Side-chain replacements in a minibinder against a Listeria DUF1214 protein

The starting design is a 68-residue minibinder, modelled with its third strand lying alongside a strand of its target, a DUF1214 domain-containing protein from Listeria. All structures and outcomes here come from computation, and none has been measured in an experiment.

Target sequence: MNPVEAVYMTAMDGEDKLHLSGVKNYRIHFDVKTTPSVNEFWSLSMYGIDHNFTDNPINKYAIGDRTPDVKKNEDGSFDIYIQYKSPGADKEDNWLPCPEKEFYMILRAYGPDESIIEQTWVPPVIEVVK

Starting binder sequence: QRILYAGYEEIDGKRYVIVKYLADYENEKKPLPFWLINLVVPEEKLTEKQKKRFERLKKEAEEYRKSR

A model of the two together, with the target as the first chain:
């Protein structure tokens, strides 16, 4: 628990209502509606279920609004790829590696604005990708 | 959204509003949530409108539990 003003949002399941697992690939689309509106910053962090998430090839365990080099789409939205294997060189800046087994994620929003505090904002869908 | 808990807790001498709830996407007929949300906000940072809202939620959750 963090005594700083924050919201912690834990995801255990994808949109298919099954536990998140690196045997599948996932994508989260962040746009103006789904991006947490905050006064400080937000981050999405990767965790193994057994707490033994080891090193990954790019040494990345979180992605957030302060992460450099996240590639934006033309409309300012962006996609985060949550998968065990690299999504390809052109997408690696937007890759949050996961283990090839069950995992969970925590979306943290520091200094949340009134849309988060008053529960009118809804976190993004965790889409299963083929 | 389903409210699982709403209340005040003191951490290191400072009072916080704690709300635990499930965020559902309303277009589905299924009740299962995608995200478990823990809202933790210092009481001193809340507006009067927000405090009033949280007191209402807390009271409703408490009355429901007492009636059951």
């Amino acid at each position: 628990m963090n005594p700083v003003e924050a919201v912690y949002m834990t995801a255990m399941d994808g949109e298919d209502k099954l536990h998140l697992s690196g045997v599948k690939n996932y994508r989260i689309h962040f746009d103006v509606k789904t991006t947490p509106s905050v006064n400080e910053f937000w981050s999405l962090s990767m965790y193994g279920i057994d707490h033994n998430f080891t090193d990954n090839p790019i040494n990345k365990y979180a992605i957030g609004d302060r992460t450099p080099d996240v590639k934006k789409n033309e409309d300012g939205s962006f996609d985060i790829y949550i998968q065990y294997k690299s999504p390809g060189a052109d997408k690696e800046d937007n890759w949050l590696p996961c283990p090839e087994k069950e995992f969970y994620m925590i979306l943290r929003a520091y200094g949340p604005d009134e849309s988060i505090i008053e529960q009118t904002w809804v976190p993004p869908v965790i889409e299963v990708v083929k | 959204q389903r409210i699982l808990y709403a209340g005040y807790e003191e951490i290191d001498g400072k009072r916080y509003v704690i709300v635990k709830y499930l965020a559902d996407y309303e277009n589905e007929k299924k009740p299962l949530p995608f995200w478990l949300i823990n809202l933790v906000v210092p009481e001193e940072k809340l507006t009067e409108k927000q405090k009033k809202r949280f007191e209402r939620l807390k009271k409703e959750a408490e009355e429901y539990r007492k009636s059951r």

Binder residues Leu36, Asn38 and Val40 form backbone hydrogen bonds with target Thr10, Tyr8 and Ala6, respectively. The binder's Trp35 lies in a largely hydrophobic patch that includes target Met9, Ala11, Leu107, Pro123 and Ile126. From the binder's second helix, Gln50 and Arg53 hydrogen-bond to target Glu118. Each step is compared with the baseline, the best design up to that point.

Step 1. Rank Val40Leu against the starting design: which binds the target more strongly? Prediction: neither, as they look equivalent. Leucine keeps the backbone hydrogen bond to target Ala6 but gives up valine's contact with target Tyr8. The backbone pairing may matter more here than the choice between two aliphatic side chains. Val40 stays.

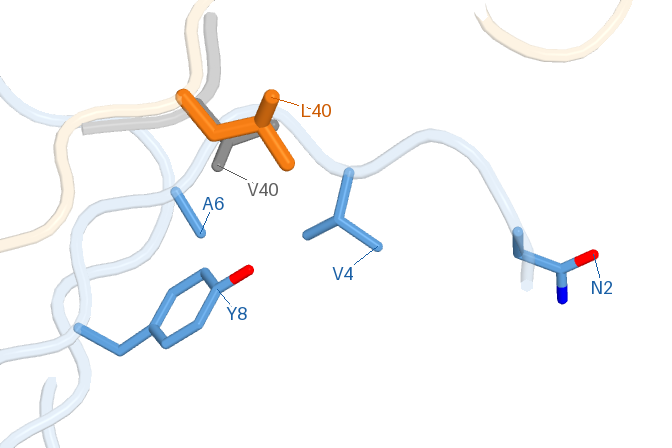
Val40Leu beside target Asn2, Val4, Ala6 and Tyr8, with the old side chain gray, the new one orange and target residues blue. Dashes in these pictures mark polar contacts in a single prediction; the discussion ignores those that don't recur across predictions.

Step 2. Does Asn38Met favour binding or disfavour it? Prediction: it favours binding greatly. Both residues pair with the backbone of target Tyr8, but methionine also rests against that tyrosine. A long, flexible, nonpolar side chain suits an aromatic neighbour, which plausibly explains the gain. Asn38Met enters the baseline.

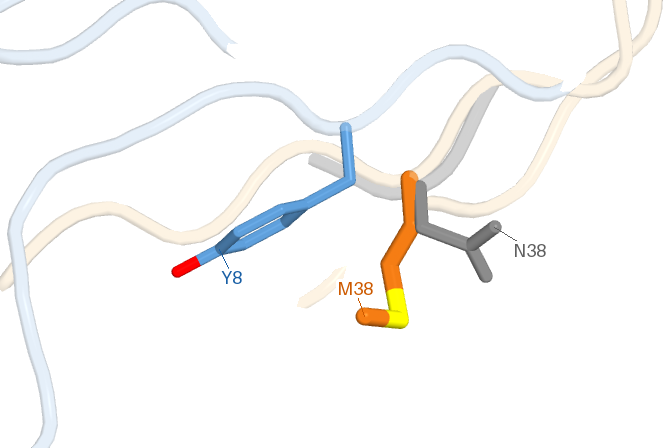
Asn38Met beside target Tyr8.

Step 3. Does Gln1Asp/Leu32Glu make the binder–target association less stable? Prediction: yes, it becomes less stable. At the binder's N terminus, Gln1 lies against target Gln119, which the shorter aspartate hardly reaches. Loop residue Leu32 grazes target Lys17, while glutamate finds no steady partner despite its complementary charge. Either replacement could be responsible, and neither is kept.

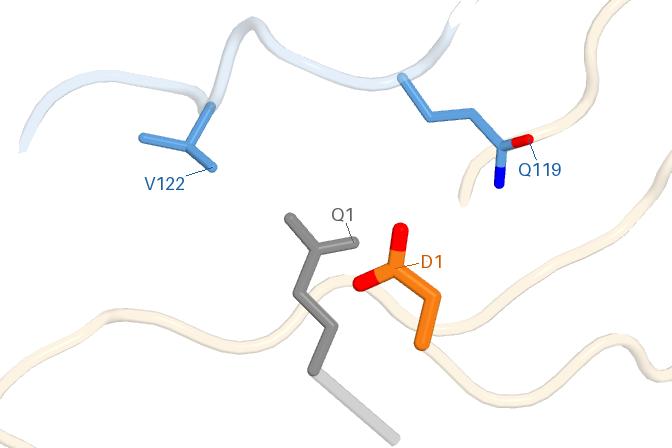
Gln1Asp with target Gln119 and Val122.

Step 4. Say we engineer Met38Gln/Arg53His into the binder. Gain, loss, or no real change in binding? Prediction: a loss. His53 preserves arginine's hydrogen bonds to target Glu118 and Gln119. Gln38 preserves the strand pairing but loses methionine's packing against target Tyr8. Together with step 2, this casts suspicion on the polar residue at 38, although the pair does not isolate it. The baseline stands.

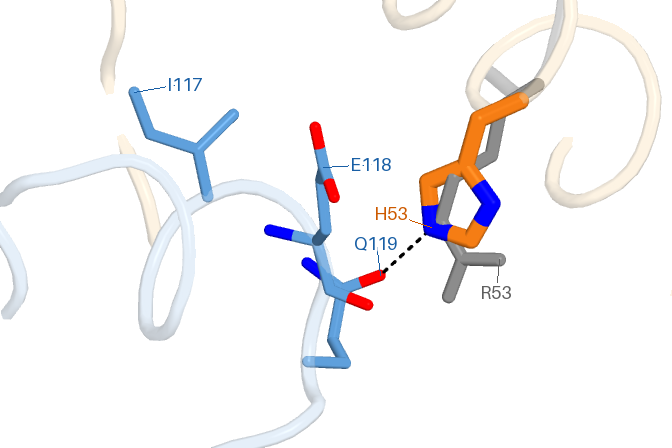
Arg53His with target Ile117, Glu118 and Gln119.

Step 5. Which binds more strongly, Pro31Gly or the baseline? Prediction: the variant appears much stronger. This loop position meets the target only lightly, at Lys17 with proline and at Gly14 and Glu15 with glycine. Nearby, however, binder Glu28 gains a salt bridge to target Lys17 and binder Pro33 meets target Tyr26, while binder Tyr25 loses contacts with target Val122 and Pro123. Glycine's backbone freedom probably lets the loop settle differently. Pro31Gly is carried forward.

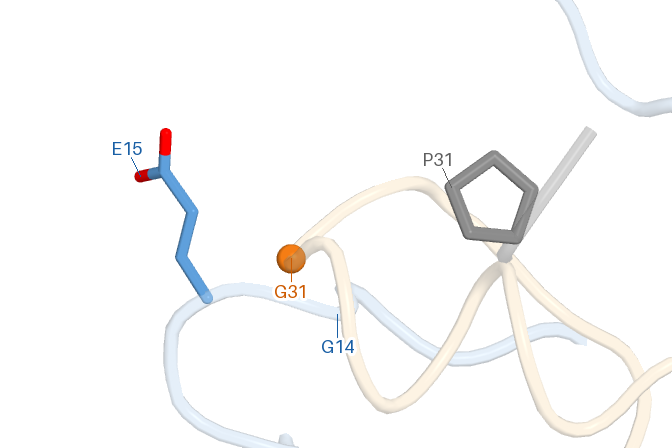
Pro31Gly near target Gly14 and Glu15, with the old binder laid onto the new pose.

Step 6. Is binding favoured or disfavoured by Phe34Asp/Leu46Ala? Prediction: it is heavily disfavoured. In the baseline, strand residue Phe34 pairs with the backbone of target Met12 and nestles against Met12, Gly14 and Lys17, whereas loop residue Leu46 only brushes target Ile117. The variant cannot be placed reliably on the target, so its contacts are unknown. Trading the ring for a small charged group is the likelier cause, though unproven. Both replacements are dropped.

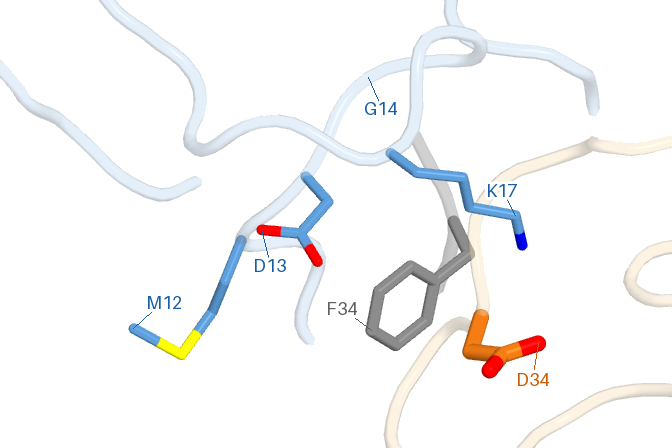
Phe34Asp with target Met12, Asp13, Gly14 and Lys17.

Step 7. Does Pro42Asn destabilize the association? Prediction: yes, by a wide margin. Pro42, at the far end of the third strand, sits against target Glu5. Asparagine keeps that contact and even adds a backbone hydrogen bond, but binder Ala23, Glu28 and Pro33 lose their packing against the target. Proline's rigidity may help hold the wider interface in position. Pro42 remains.

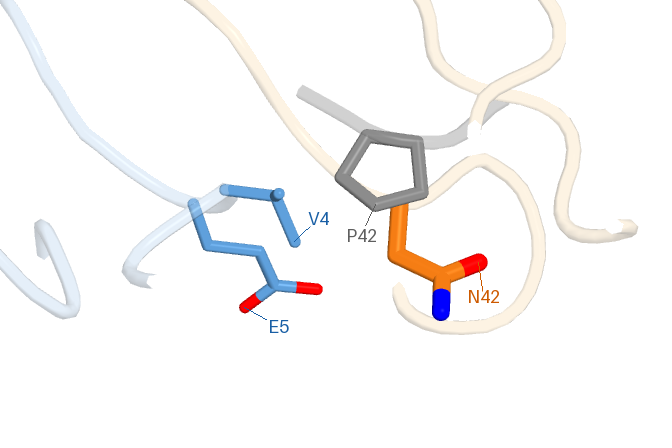
Pro42Asn beside target Val4 and Glu5.

Step 8. Suppose we introduce Tyr21Lys/Arg53Asn. Does binding gain, lose or hold steady? Prediction: it loses. On the second strand, Lys21 keeps tyrosine's contact with target Gln119 and adds a hydrogen bond. Asn53 loses arginine's hydrogen bonds to target Glu118 and Gln119, presumably because it is too short. That could account for the result, but so could removing the tyrosine. The baseline is unchanged.

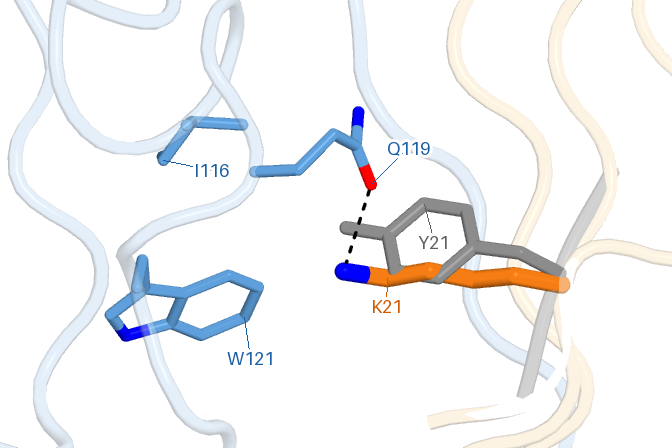
Tyr21Lys with target Ile116, Gln119 and Trp121.

Step 9. Set Phe34Trp against the baseline: which holds the target more tightly? Prediction: the baseline, by far. Tryptophan loses phenylalanine's backbone pairing with target Met12 and its snug fit against Met12, Gly14 and Lys17, leaving a glancing contact with Thr10. Binder Glu28 also loses its salt bridge. The larger ring system appears not to fit, so being aromatic is probably not enough. Phe34 stays.

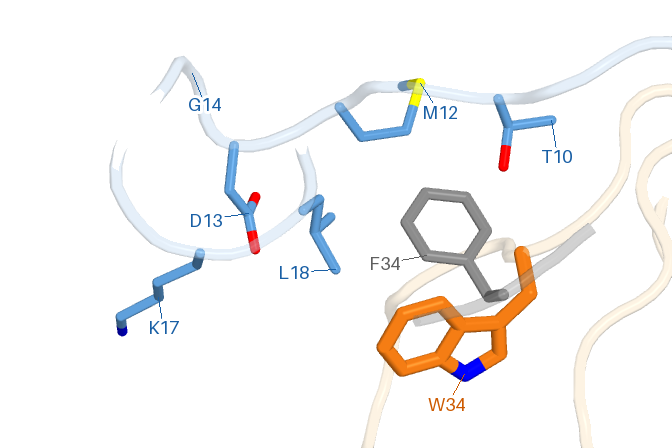
Phe34Trp with target Thr10, Met12, Asp13, Gly14, Lys17 and Leu18.

Step 10. Does Asp12Tyr/Leu32Met help binding or hinder it? Prediction: it hinders binding severely. Binder loop position 12 has no lasting target contact with either residue. Leu32 skims target Gly14, whereas Met32 settles on target Val125, and binder Glu28 and Pro33 let go of target Lys17 and Tyr26. Methionine may draw the loop out of the arrangement gained in step 5, though an indirect effect of Tyr12 is possible. Neither replacement is kept.

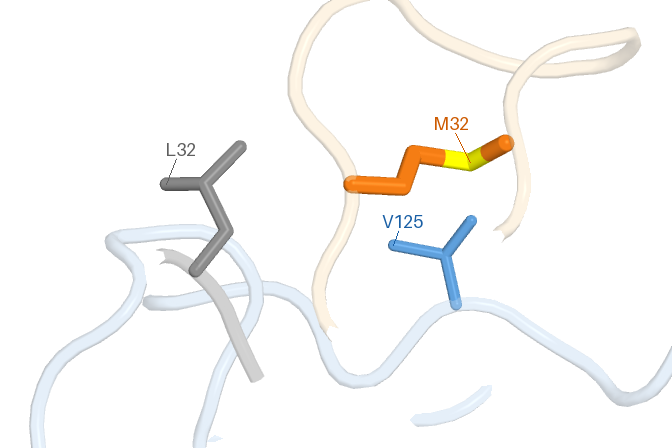
Leu32Met near target Val125, with the old binder laid onto the new pose.

Step 11. Does Lys14Glu/Ile37Asn make the complex less stable? Prediction: no, it becomes more stable. On the second strand, Glu14 reaches target Pro3, where lysine has no steady contact. On the third, Asn37 lies against target Met9 just as isoleucine does. Binder Glu28 also adds a backbone hydrogen bond to target Lys17. The new contacts may contribute, but neither replacement can be credited alone. Both join the baseline.

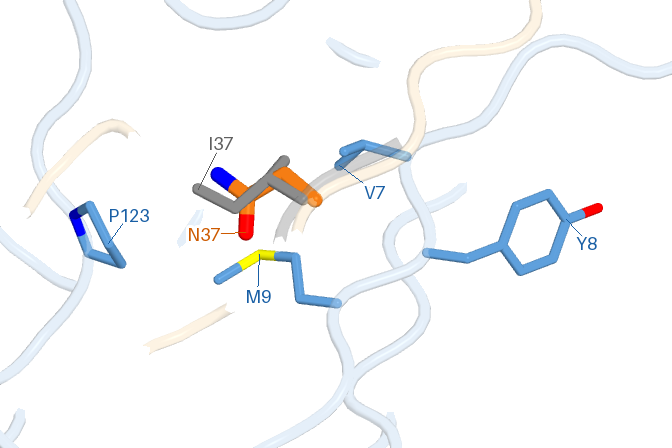
Ile37Asn with target Val7, Tyr8, Met9 and Pro123.

Step 12. Say we build in Tyr21Phe. Gain, loss, or no real change? Prediction: a large loss. Only a hydroxyl is removed, and both rings lean on target Gln119, so the local contacts do not explain it. Elsewhere, hydrogen bonds from binder Tyr16 to target Val4 and from binder Glu28 to target Lys17 disappear, perhaps reflecting a subtle change in seating. Tyr21 is retained.

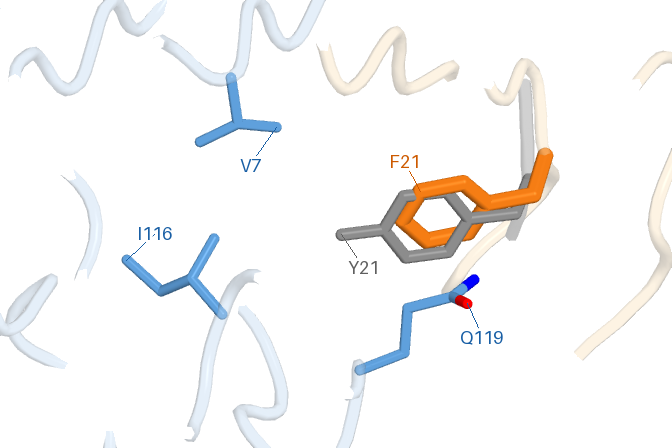
Tyr21Phe with target Val7, Ile116 and Gln119.

Step 13. Between Ala23Val and the baseline, which is the stronger binder? Prediction: the baseline. Both side chains at this loop position touch target Pro123. With valine, binder Trp35 loses contact with target Leu44, and binder Glu28 loses its backbone hydrogen bond to target Lys17. The branched side chain may crowd the area around Pro123, which Trp35 also uses. Ala23 stays.

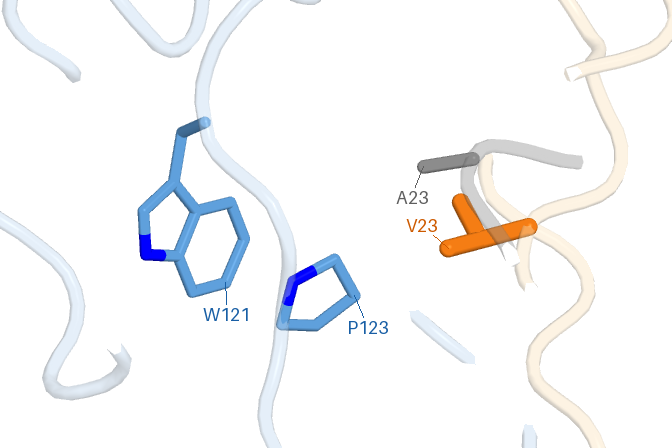
Ala23Val beside target Trp121 and Pro123.

Step 14. Does Ala23Trp/Leu36Ile work for binding or against it? Prediction: strongly against it. Trp23 keeps the contact with target Pro123 and adds Val122. Ile36 keeps the backbone pairing with target Thr10 but loses leucine's contact with target Met12. Crowding at 23 would agree with step 13, although the lost packing at 36 may also count. The pair is set aside.

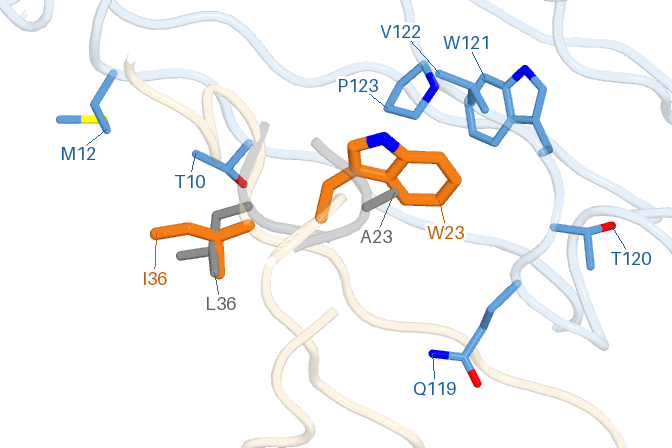
Ala23Trp/Leu36Ile with target Thr10, Met12 and the stretch from Gln119 to Pro123.

Step 15. Is the association less stable with Leu39Asn? Prediction: yes, far less stable. Leu39, on the third strand, makes a hydrophobic contact with target Ile117. Asparagine instead hydrogen-bonds to target Glu5 and the backbone of Ala6 and touches Val7, and the binder shifts on the target. The new polar bonds seem a poor exchange for a nonpolar anchor. Leu39 remains.

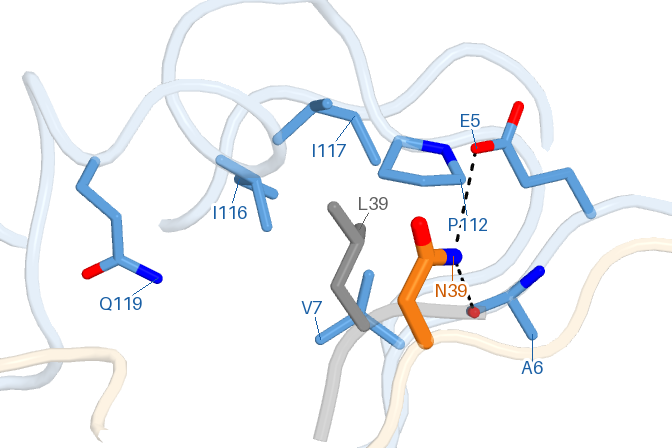
Leu39Asn with target Glu5, Ala6, Val7, Pro112, Ile116, Ile117 and Gln119.

Step 16. Suppose the binder carries Gly31Asn. Is binding stronger, weaker or much the same? Prediction: much weaker. Glycine's faint contacts with target Gly14 and Glu15 give way to a faint one with Lys17, as seen with proline. Binder Glu28 loses both its salt bridge and its backbone hydrogen bond to that lysine. Since proline and asparagine both fare far worse than glycine, the loop may need glycine's flexibility or its lack of a side chain. Gly31 is kept.

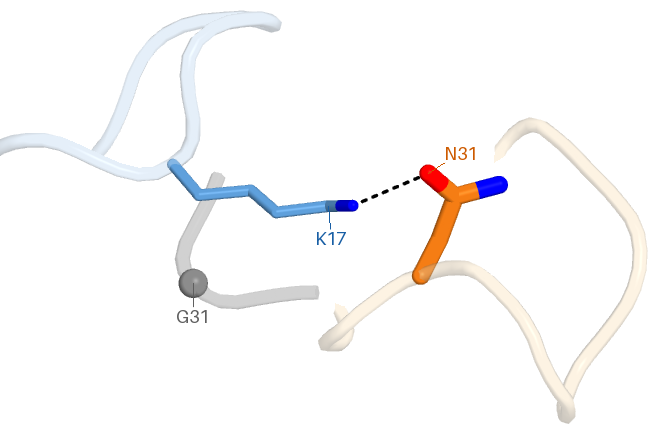
Gly31Asn near target Lys17, with the old binder laid onto the new pose.

The best design is the baseline reached in step 11, carrying Lys14Glu/Pro31Gly/Ile37Asn/Asn38Met. It is predicted to bind far better than the starting design, and its interface is modelled with confidence.

Final binder sequence: QRILYAGYEEIDGERYVIVKYLADYENEKKGLPFWLNMLVVPEEKLTEKQKKRFERLKKEAEEYRKSR

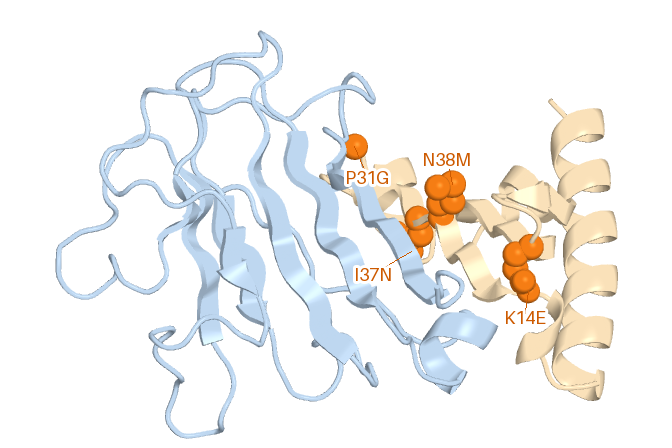
The whole final complex, with the target pale blue, the binder pale orange and the side chains that differ from the start as orange spheres.

What does this target want from a binder? The predictions favour a strand that pairs, through binder positions 34, 36, 38 and 40, with the target backbone from Met12 to Ala6. Along it they favour phenylalanine at 34, hydrophobic leucine at 39 and proline at 42, with valine or leucine acceptable at 40. Methionine is preferred at 38, although its packing against target Tyr8 is no longer evident in the final model. Binder Trp35 occupies the hydrophobic patch, but it is never replaced, so its importance is inferred from structure alone.

Away from that strand, the predictions favour glycine at binder position 31, apparently so that acidic Glu28 can engage target Lys17, along with small alanine at 23 and tyrosine at 21. Binder Gln50 and Arg53 supply hydrogen bonds around target Glu118, and binder Glu14 and Asn37 are supported only as a pair. The predictions argue against extra bulk at 23 or 34, proline or asparagine at 31, and asparagine at 38, 39 or 42. They also caution against judging a replacement by a new local contact, since several variants gain one, lose others elsewhere and are predicted to bind more weakly.